Researcher: The target is the archaeal VapC9 PIN-like domain-containing protein: METNWTWNNPVIVMQRVIVDACGWVAVIEAGINIDKALMETFGSKNLALVPKVLEELESLNDKKLMIPMLVSKSESFIPSNVDSKHTDDLLFALSIEKGWPVLTVDTQLKRRLSQANQPWIEVIGNSHLRFVD

The starting minibinder is: NEEEESEEERERRRIIEILKQMLRRLVRLRVRLLRMLKSASGEEADIIYKMINVLNIIINVLEMMIEALQQ

In silico complex, binder last:
């Protein structure tokens, strides 16, 4: 008998994944089905998009990045009480405020998250996602 | 009355930190169960699905409790 795993739980999962621009680019370049991969590795496919990250992705002017799809899967968030306009500071602050992992491949941001005991999700082997805490 | 506010604020922050630590541990458990699910089949897979469903409820409740205390 075949068991049908479904990502549609009867309970709405409140957690989100905070999108870093480099993380999204890595997902697209690896050809990863983001919904399936996030459900299989983390358990929520809901995305959080900081407006500054959207601006960075749009500035690349690359239709292959599928920005409309990213927007359709995301809600917009801005961290509270942050004086910095630097994107990594905004992503870090939101991660601390919400306790949500950041989708990123940026070594320096991962080091900051690790030092603050915050998780992230990364693309590895140009093929799949890994949750790191 | 300033000391009473400080004690209440400190205790609220302690409770929030406890809830956040519980949440992190439960999220890690969900990740482990998802890993186990990759190699599971039949009855084992059914049990893991049920565990994840229950865990999602608990995680949501913890997030709701944290949000309520921050308001």
């Amino acid at each position: 008998m075949e068991t049908n795993w479904t990502w549609n739980n009867p309970v709405i999962v409140m957690q989100r994944v905070i999108v870093d621009a480099c993380g999204w680019v890595a997902v697209i370049e690896a050809g990863i089905n983001i919904d399936k991969a996030l459900m299989e590795t983390f358990g929520s496919k809901n995305l959080a998009l900081v407006p500054k990250v959207l601006e960075e992705l749009e500035s690349l002017n690359d239709k292959k990045l599928m920005i409309p799809m990213l927007v359709s899967k995301s809600e917009s968030f801005i961290p509270s009480n942050v004086d910095s306009k630097h994107t990594d500071d905004l992503l870090f602050a939101l991660s601390i405020e919400k306790g949500w992992p950041v989708l990123t491949v940026d070594t320096q941001l991962k080091r900051r998250l690790s030092q603050a005991n915050q998780p992230w999700i990364e693309v590895i082997g140009n093929s799949h996602l890994r949750f790191v805490d | 009355n300033e000391e009473e506010e400080s004690e209440e604020e400190r205790e609220r922050r302690r409770i929030i930190e406890i809830l956040k630590q519980m949440l992190r541990r439960l999220v890690r458990l969900r990740v482990r169960l998802l890993r186990m699910l990759k190699s599971a089949s039949g009855e084992e897979a059914d049990i893991i699905y049920k565990m994840i469903n229950v865990l999602n409820i608990i995680i949501n409740v913890l997030e709701m409790m944290i949000e309520a205390l921050q308001q």

Modeller: Every structure and binding outcome here comes from computation, not experiment.

Researcher: The first trial changes the binder's S to G at position 41, in a loop, and E to D at position 67, in helix 2. Neither original residue steadily touches the target. Is the variant predicted to bind more strongly?

Modeller: Yes, it appears to, and it becomes the template, the design we build on. G41 makes no steady contact, while D67 grazes the target's K98. The shorter acid may sit better beside that lysine, but so faint a contact explains little.

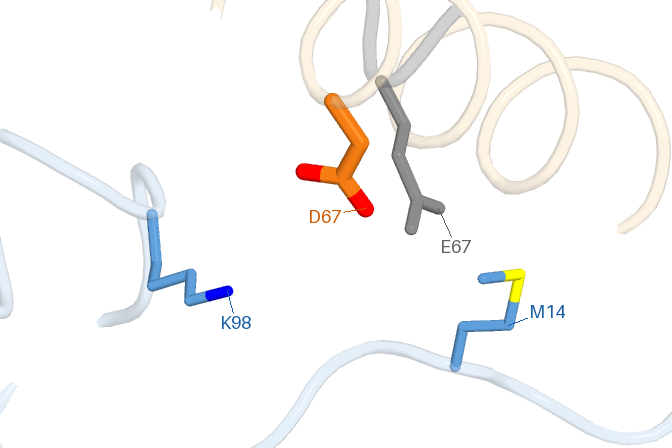
E to D at position 67, with the old side chain gray, the new one orange, and target M14 and K98 blue. In every panel, a dashed line is a polar contact in that particular model; the description keeps to bonds found in a majority of the models.

Researcher: Next, in helix 1, come R to Q at position 24 and R to H at position 28. R24 brushes target N117, and R28 forms a salt bridge with target D133. Is predicted binding gained or reduced?

Modeller: Greatly reduced, so the template stays. No reliable bound structure emerges. Histidine is shorter than arginine and mostly uncharged, so losing the salt bridge is a plausible cause, though either substitution could contribute.

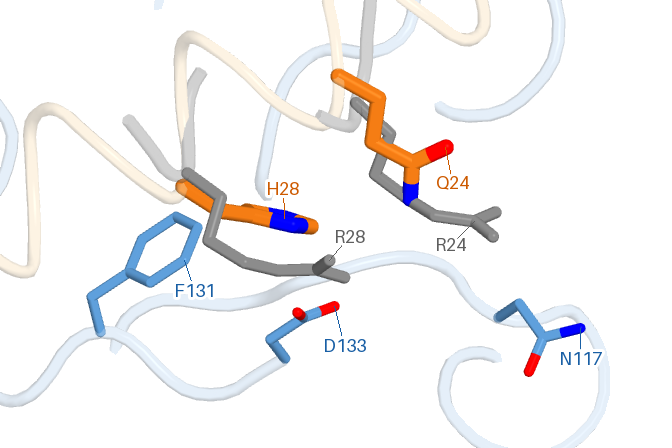
R to Q at position 24 and R to H at position 28, near target N117 and D133.

Researcher: Binder V27 rests against the target's F42 and F131, and I57 against its W7 and V11. Tighter or looser binding after V to I at position 27 and I to T at position 57?

Modeller: Looser, by prediction, and neither is kept. I27 holds target F42 but loses F131, and T57 only skims target V11. Both sites give up hydrophobic contact, which probably accounts for the decline.

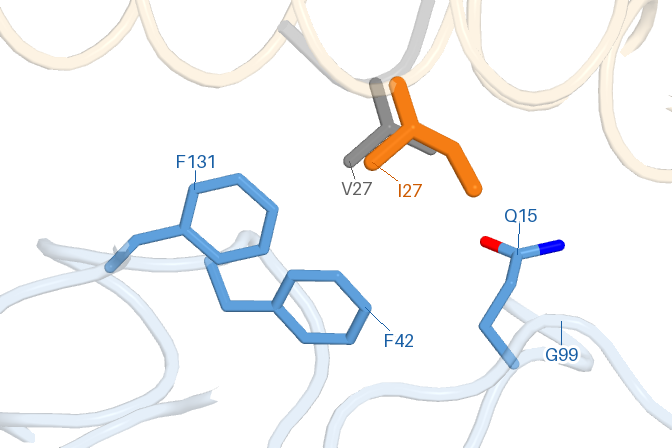
V to I at position 27, near target F42 and F131.

Researcher: Take V to Y at position 31, N to L at 53, N to I at 56 and M to L at 64. On the target, V31 contacts F131, N53 hydrogen-bonds to the W7 backbone, N56 meets V11 and V13, and M64 meets M14. How would you characterise the effect?

Modeller: Very unfavourable: modelled binding suffers badly, and the template stands. L53 now lies against target P10, the other three keep their partners, and binder R28 and L37 gain packing with target D133 and W5. Leucine's side chain cannot replace the lost hydrogen bond, but the contacts hardly explain so large a drop.

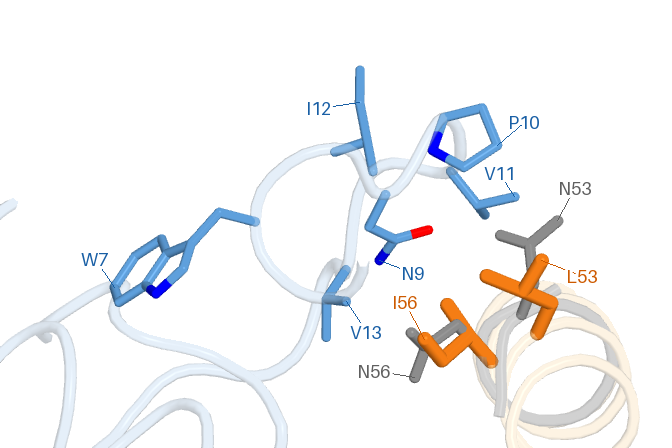
N to L at position 53 and N to I at position 56, near target W7, P10, V11 and V13.

Researcher: Now R to K at position 13, V to T at 27, R to Q at 30 and N to G at 56. R13 has no steady partner. On the target, V27 contacts F42 and F131, N56 contacts V11 and V13, and R30 touches G43 and hydrogen-bonds to Q15 and the F42 backbone. Is this a stronger binder than the template?

Modeller: No, it is predicted to be far weaker and is dropped. Its placement is uncertain. Glutamine may fall short of R30's partners, and glycine may loosen helix 2, but these effects cannot be separated.

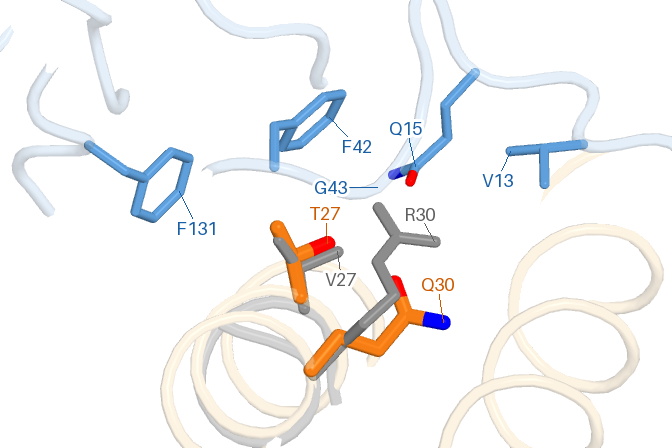
R to Q at position 30 and V to T at position 27, overlaid on the template's pose near target Q15, F42 and F131.

Researcher: Binder V31 contacts target F131, and I59 contacts target Q15. My colleague thinks V to Y at position 31 with I to N at position 59 binds more poorly. What is your opinion?

Modeller: The prediction agrees, by a wide margin, so the template is unchanged. No dependable complex forms. Both variants carrying Y31 fare badly, hinting that tyrosine is too bulky there, though neither tests it alone.

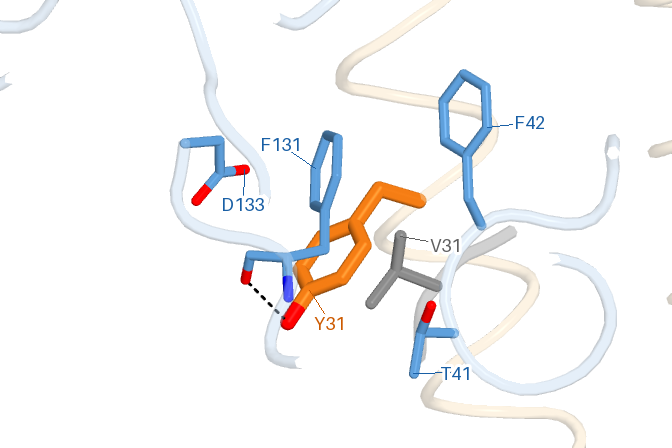
V to Y at position 31, near target F42 and F131.

Researcher: Consider R to L at position 24 and V to T at position 27. R24 grazes target N117, while V27 sits against target F42 and F131. Is this variant predicted to bind more strongly?

Modeller: Yes, and it becomes the template. L24 contacts target P119. T27 keeps both phenylalanines and adds a hydrogen bond to target Q15. Binder K20 and R28 also gain hydrogen bonds, to the target's E97 backbone and N117 respectively. Threonine offers valine's shape plus a hydroxyl, which seems to suit this partly polar site, though L24 may share the credit.

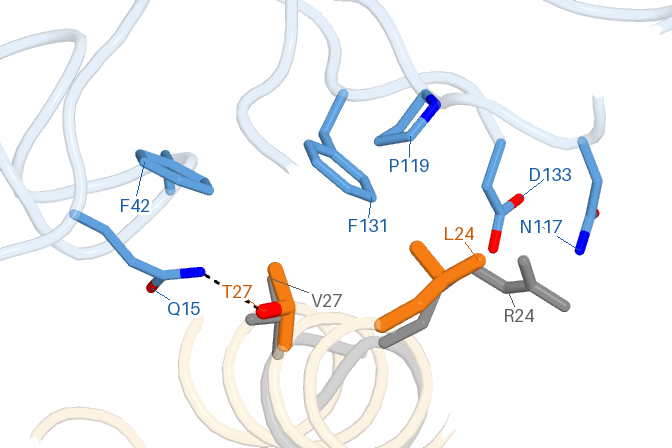
R to L at position 24 and V to T at position 27, near target Q15, F42, P119 and F131.

Researcher: Binder K20 now lies against target E97 and hydrogen-bonds to the backbone there and at I96. L34 contacts target E40 and F42. Is binding gained or reduced with K to L at position 20 and L to E at position 34?

Modeller: Sharply reduced in the prediction, so neither carries forward. There is no trustworthy pose, but I suspect E34, which would put a negative charge beside the target's own glutamate and a hydrophobic ring.

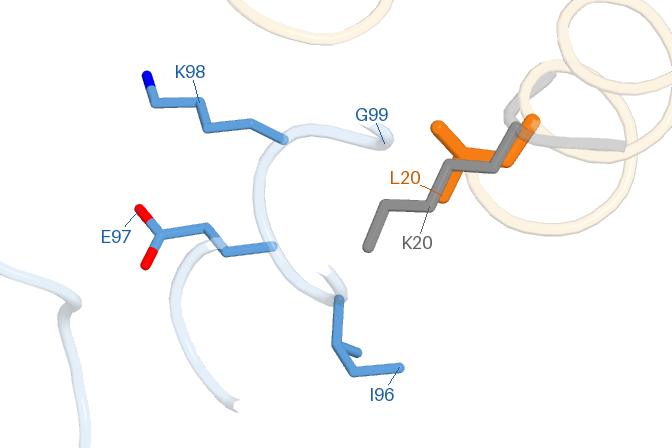
K to L at position 20, overlaid on the template's pose near target I96 and E97.

Researcher: K20 has those same contacts, and binder N53 lightly touches target N4, W5 and V11. Tighter or looser after K to R at position 20 and N to L at position 53?

Modeller: Looser, as computed, and the template stays. R20 bonds to the target's E97 backbone but not I96, L53 brushes only target V11, and binder Q70 loses its bond to the E97 backbone. The thinner hydrogen bonding may be responsible.

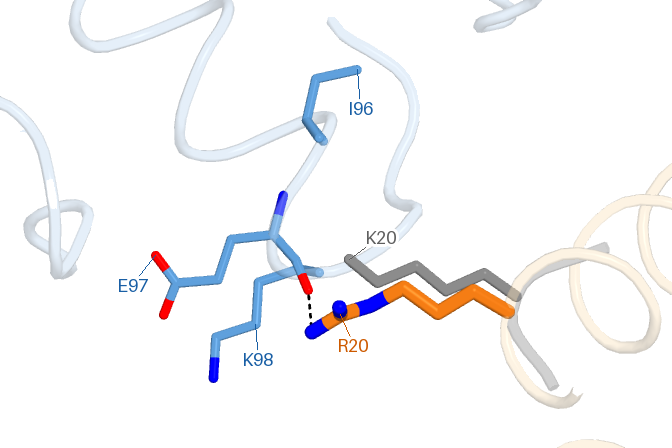
K to R at position 20, near target I96, E97 and K98.

Researcher: In helix 2, I52 has no steady contact, and Q70 makes that bond to target E97. Characterise the effect of I to R at position 52 with Q to F at position 70.

Modeller: Strongly unfavourable for predicted binding, and the pair is discarded. The binder finds no convincing position. Phenylalanine cannot supply glutamine's hydrogen bond, which may matter, as may the new charge at 52.

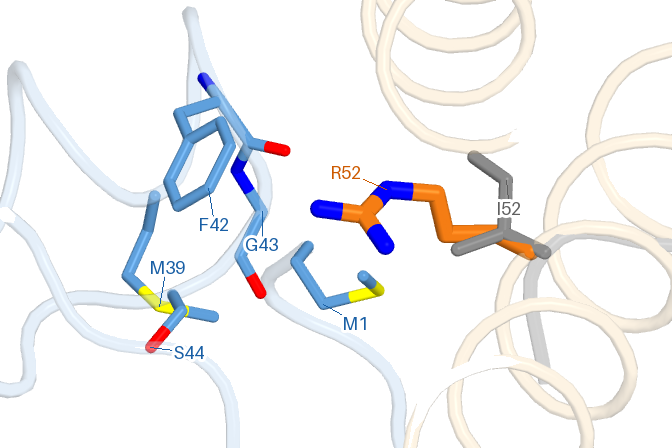
I to R at position 52, overlaid on the template's pose near target M1, F42 and G43.

Researcher: Next are Q to F at position 21, R to I at 30, Y to G at 49 and N to F at 56. Y49 has no steady partner. On the target, Q21 skims N117, R30 bonds to Q15 and the F42 backbone, and N56 contacts V11 and V13. Is this a stronger binder?

Modeller: No, far weaker by prediction, with no settled arrangement, so we keep the template. Isoleucine cannot make R30's hydrogen bonds, and F56 may crowd the target's valines, but any of the four could contribute.

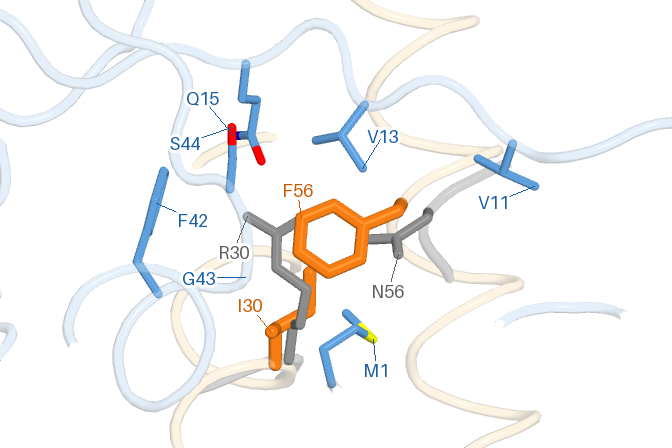
R to I at position 30 and N to F at position 56, overlaid on the template's pose near target V11, V13, Q15 and F42.

Researcher: Binder I59 contacts target Q15, while N60 rests on target M14 and hydrogen-bonds to the backbone of I12 and M14. My colleague expects poorer binding from I to N at position 59 with N to Y at position 60. Do you?

Modeller: Yes, modelled binding is much poorer, and neither is retained. N59 bonds to target Q15, and binder R28 and R35 gain bonds to the target's backbone. But Y60 keeps only the M14 packing, and binder K20 and R30 lose some contacts. Asparagine's amide can both donate and accept hydrogen bonds, a paired grip on the backbone that the gains probably cannot replace.

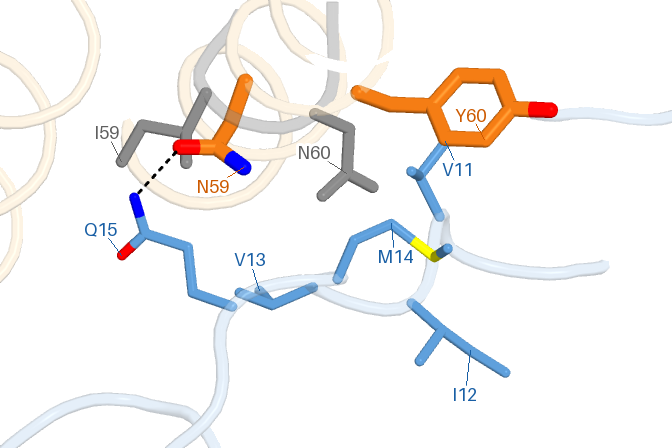
I to N at position 59 and N to Y at position 60, near target I12, M14 and Q15.

Researcher: What about R to K at position 30 and N to S at position 60? R30 bonds to target Q15 and F42, and N60 to target I12 and M14. Is stronger binding predicted?

Modeller: No, it appears far weaker, and the template holds. The complex is too uncertain to read. Lysine preserves a long, positive side chain, whereas serine is probably too short to bridge both backbone sites, making position 60 the likelier cause.

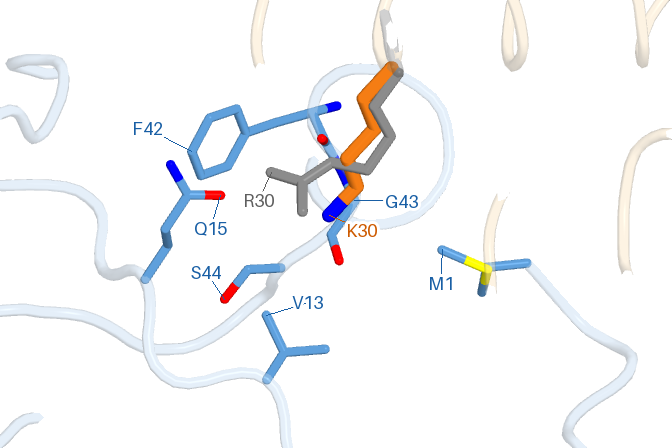
R to K at position 30, overlaid on the template's pose near target Q15, F42 and G43.

Researcher: Binder N56 lies against target V11 and V13, and I57 against V11. Is binding gained or reduced with N to L at position 56 and I to W at position 57?

Modeller: Heavily reduced, as modelled, so both are left behind. No clear binding mode appears. Added hydrophobicity might seem suited to two valines, but tryptophan may simply be too large here, and leucine could also contribute.

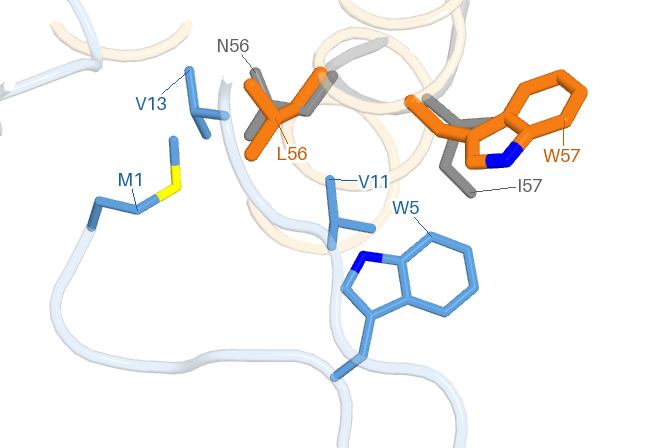
N to L at position 56 and I to W at position 57, overlaid on the template's pose near target V11 and V13.

Researcher: Now K to L at position 20, L to R at 24, R to K at 30 and E to Q at 63. On the target, K20 bonds to the I96 and E97 backbone, L24 contacts P119, R30 engages Q15, F42 and G43, and E63 contacts M14 and Q15 and bonds to W100. Tighter or looser?

Modeller: Tighter, by prediction, and all four enter the template. Q63 contacts target M14 and W100, keeps the W100 hydrogen bond and adds one to the K98 backbone. K30 preserves both of arginine's bonds, R24 meets target N117, and L20 skims target I96 through G99. Elsewhere, L23 settles against target G99 and R35 bonds to the target's F131 backbone, while R28 loses its N117 bond. Unlike glutamate, glutamine can donate a hydrogen bond to a backbone carbonyl, a plausible advantage that this trial does not isolate.

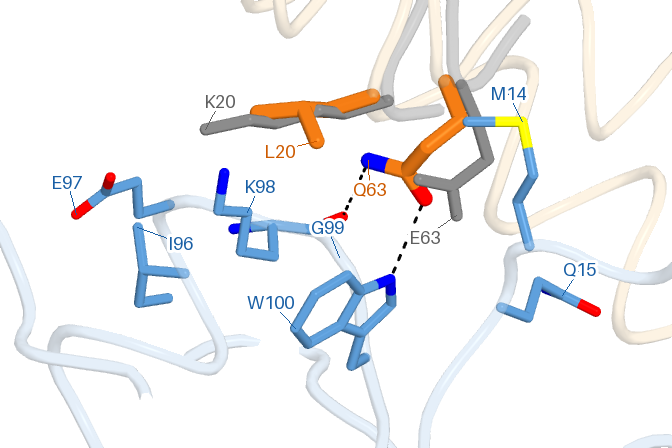
E to Q at position 63 and K to L at position 20, near target M14, E97, K98 and W100.

Researcher: Binder R28 pairs with target D133, K50 contacts target W7, I66 grazes target E97, and Q70 bonds to that residue's backbone. Characterise R to L at position 28, K to R at 50, I to V at 66 and Q to L at 70.

Modeller: Highly unfavourable: expected binding falls steeply, and the template remains. No credible pose is found. The leucines cannot provide the salt bridge or hydrogen bond, which probably matters more than the two conservative substitutions.

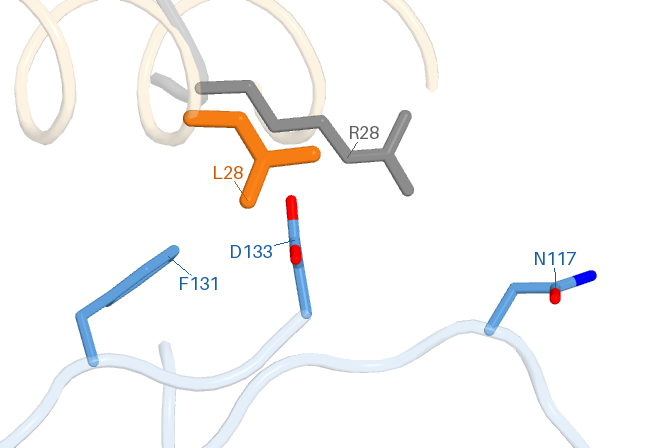
R to L at position 28, overlaid on the template's pose near target N117 and D133.

Researcher: Take L to D at position 20, K to Q at 30, N to Y at 56 and Q to Y at 63. On the target, L20 brushes the stretch around E97, K30 bonds to Q15 and F42, N56 contacts V13, and Q63 bonds to K98 and W100. Is this a stronger binder than the template?

Modeller: No, it is computed to be much weaker and is set aside. Without a dependable structure, I can only infer that D20 may repel target E97, Q30 may lack reach, and the tyrosines may crowd sites that fit amides.

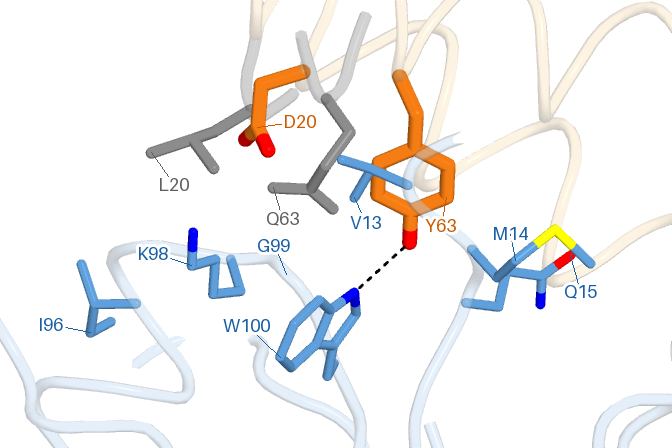
Q to Y at position 63 and L to D at position 20, near target M14, K98 and W100.

Researcher: Next come R to N at position 28, K to Y at 30, Q to K at 63 and I to K at 66. On the target, R28 pairs with D133, K30 bonds to Q15 and F42, Q63 bonds to K98 and W100, and I66 skims E97. Does this bind more poorly, as my colleague thinks?

Modeller: Yes, far more poorly in the prediction, so nothing changes. Its placement is unresolved. Three polar contact sites are altered together, and their combined disruption is a likely reason.

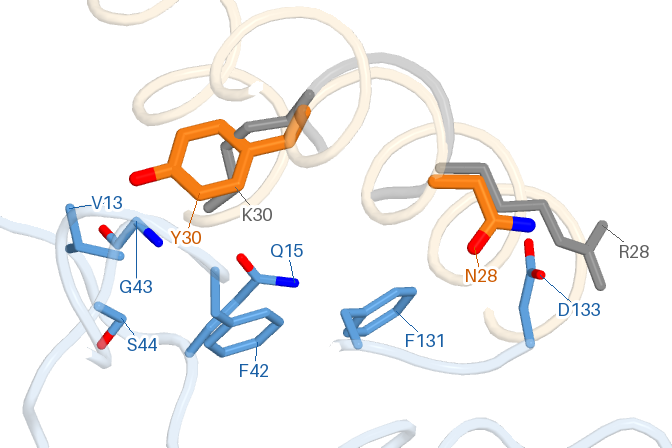
R to N at position 28 and K to Y at position 30, overlaid on the template's pose near target Q15, F42 and D133.

Researcher: Binder L23 rests against target G99, and Q63 bonds to the target's W100 and K98 backbone. Is L to Q at position 23 with Q to E at position 63 predicted to bind more strongly?

Modeller: No, it appears far weaker, with no reliable complex, and is not kept. Earlier templates tolerate E63, so suspicion falls on losing leucine's nonpolar fit against the glycine, perhaps compounded by losing the K98 bond.

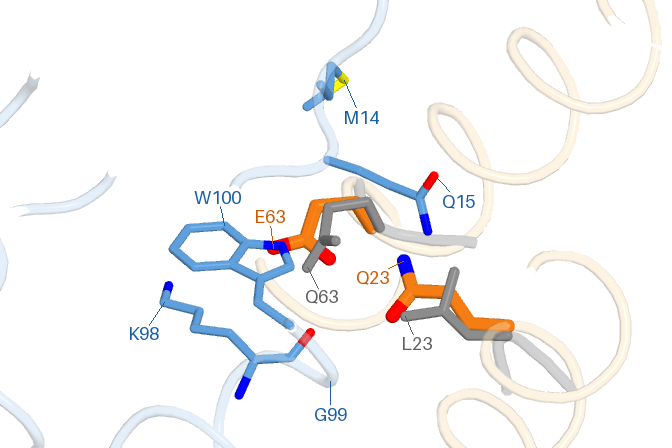
L to Q at position 23 and Q to E at position 63, overlaid on the template's pose near target K98, G99 and W100.

Researcher: Which design comes out best overall?

Modeller: The template from the fifteenth trial, predicted to bind far better than the start: NEEEESEEERERRRIIEILLQMLRRLTRLKVRLLRMLKSAGGEEADIIYKMINVLNIIINVLQMMIDALQQ

Its modelled interface is confident, and it differs from the start by L20, T27, K30, G41, Q63 and D67.

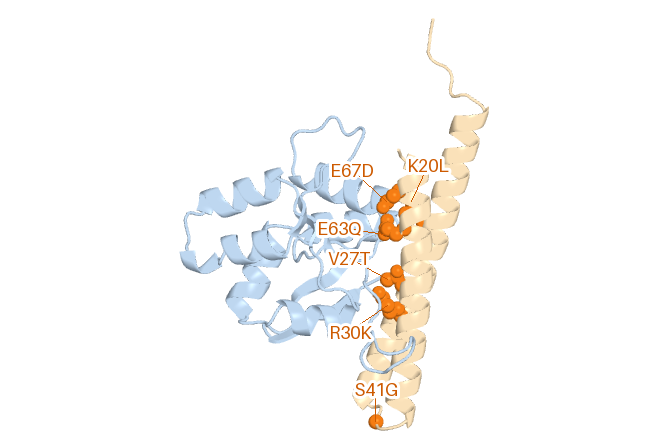
The final complex, with the target pale blue, the binder pale orange, and side chains that differ from the start as orange spheres.

Researcher: What does this target want from a binder?

Modeller: The predictions favour side chains that hydrogen-bond to the target's backbone: asparagine at 60 for I12 and M14, lysine or arginine at 30 for F42, and glutamines at 63 and 70 for K98 and E97. They also favour threonine at 27, bonding to target Q15 beside F42 and F131, and salt bridges from arginine at 28 to target D133 and aspartate at 67 to target K98.

Around these, they favour nonaromatic hydrophobic residues at binder positions 23, 31, 34, 57, 59 and 64, and a compact asparagine at 56. They disfavour aromatics at 30, 31, 56, 57, 60 and 63, acids at 20 and 34, and replacing the hydrogen-bonding anchors with nonpolar groups. Every trial combines substitutions, so each single-position preference remains an inference.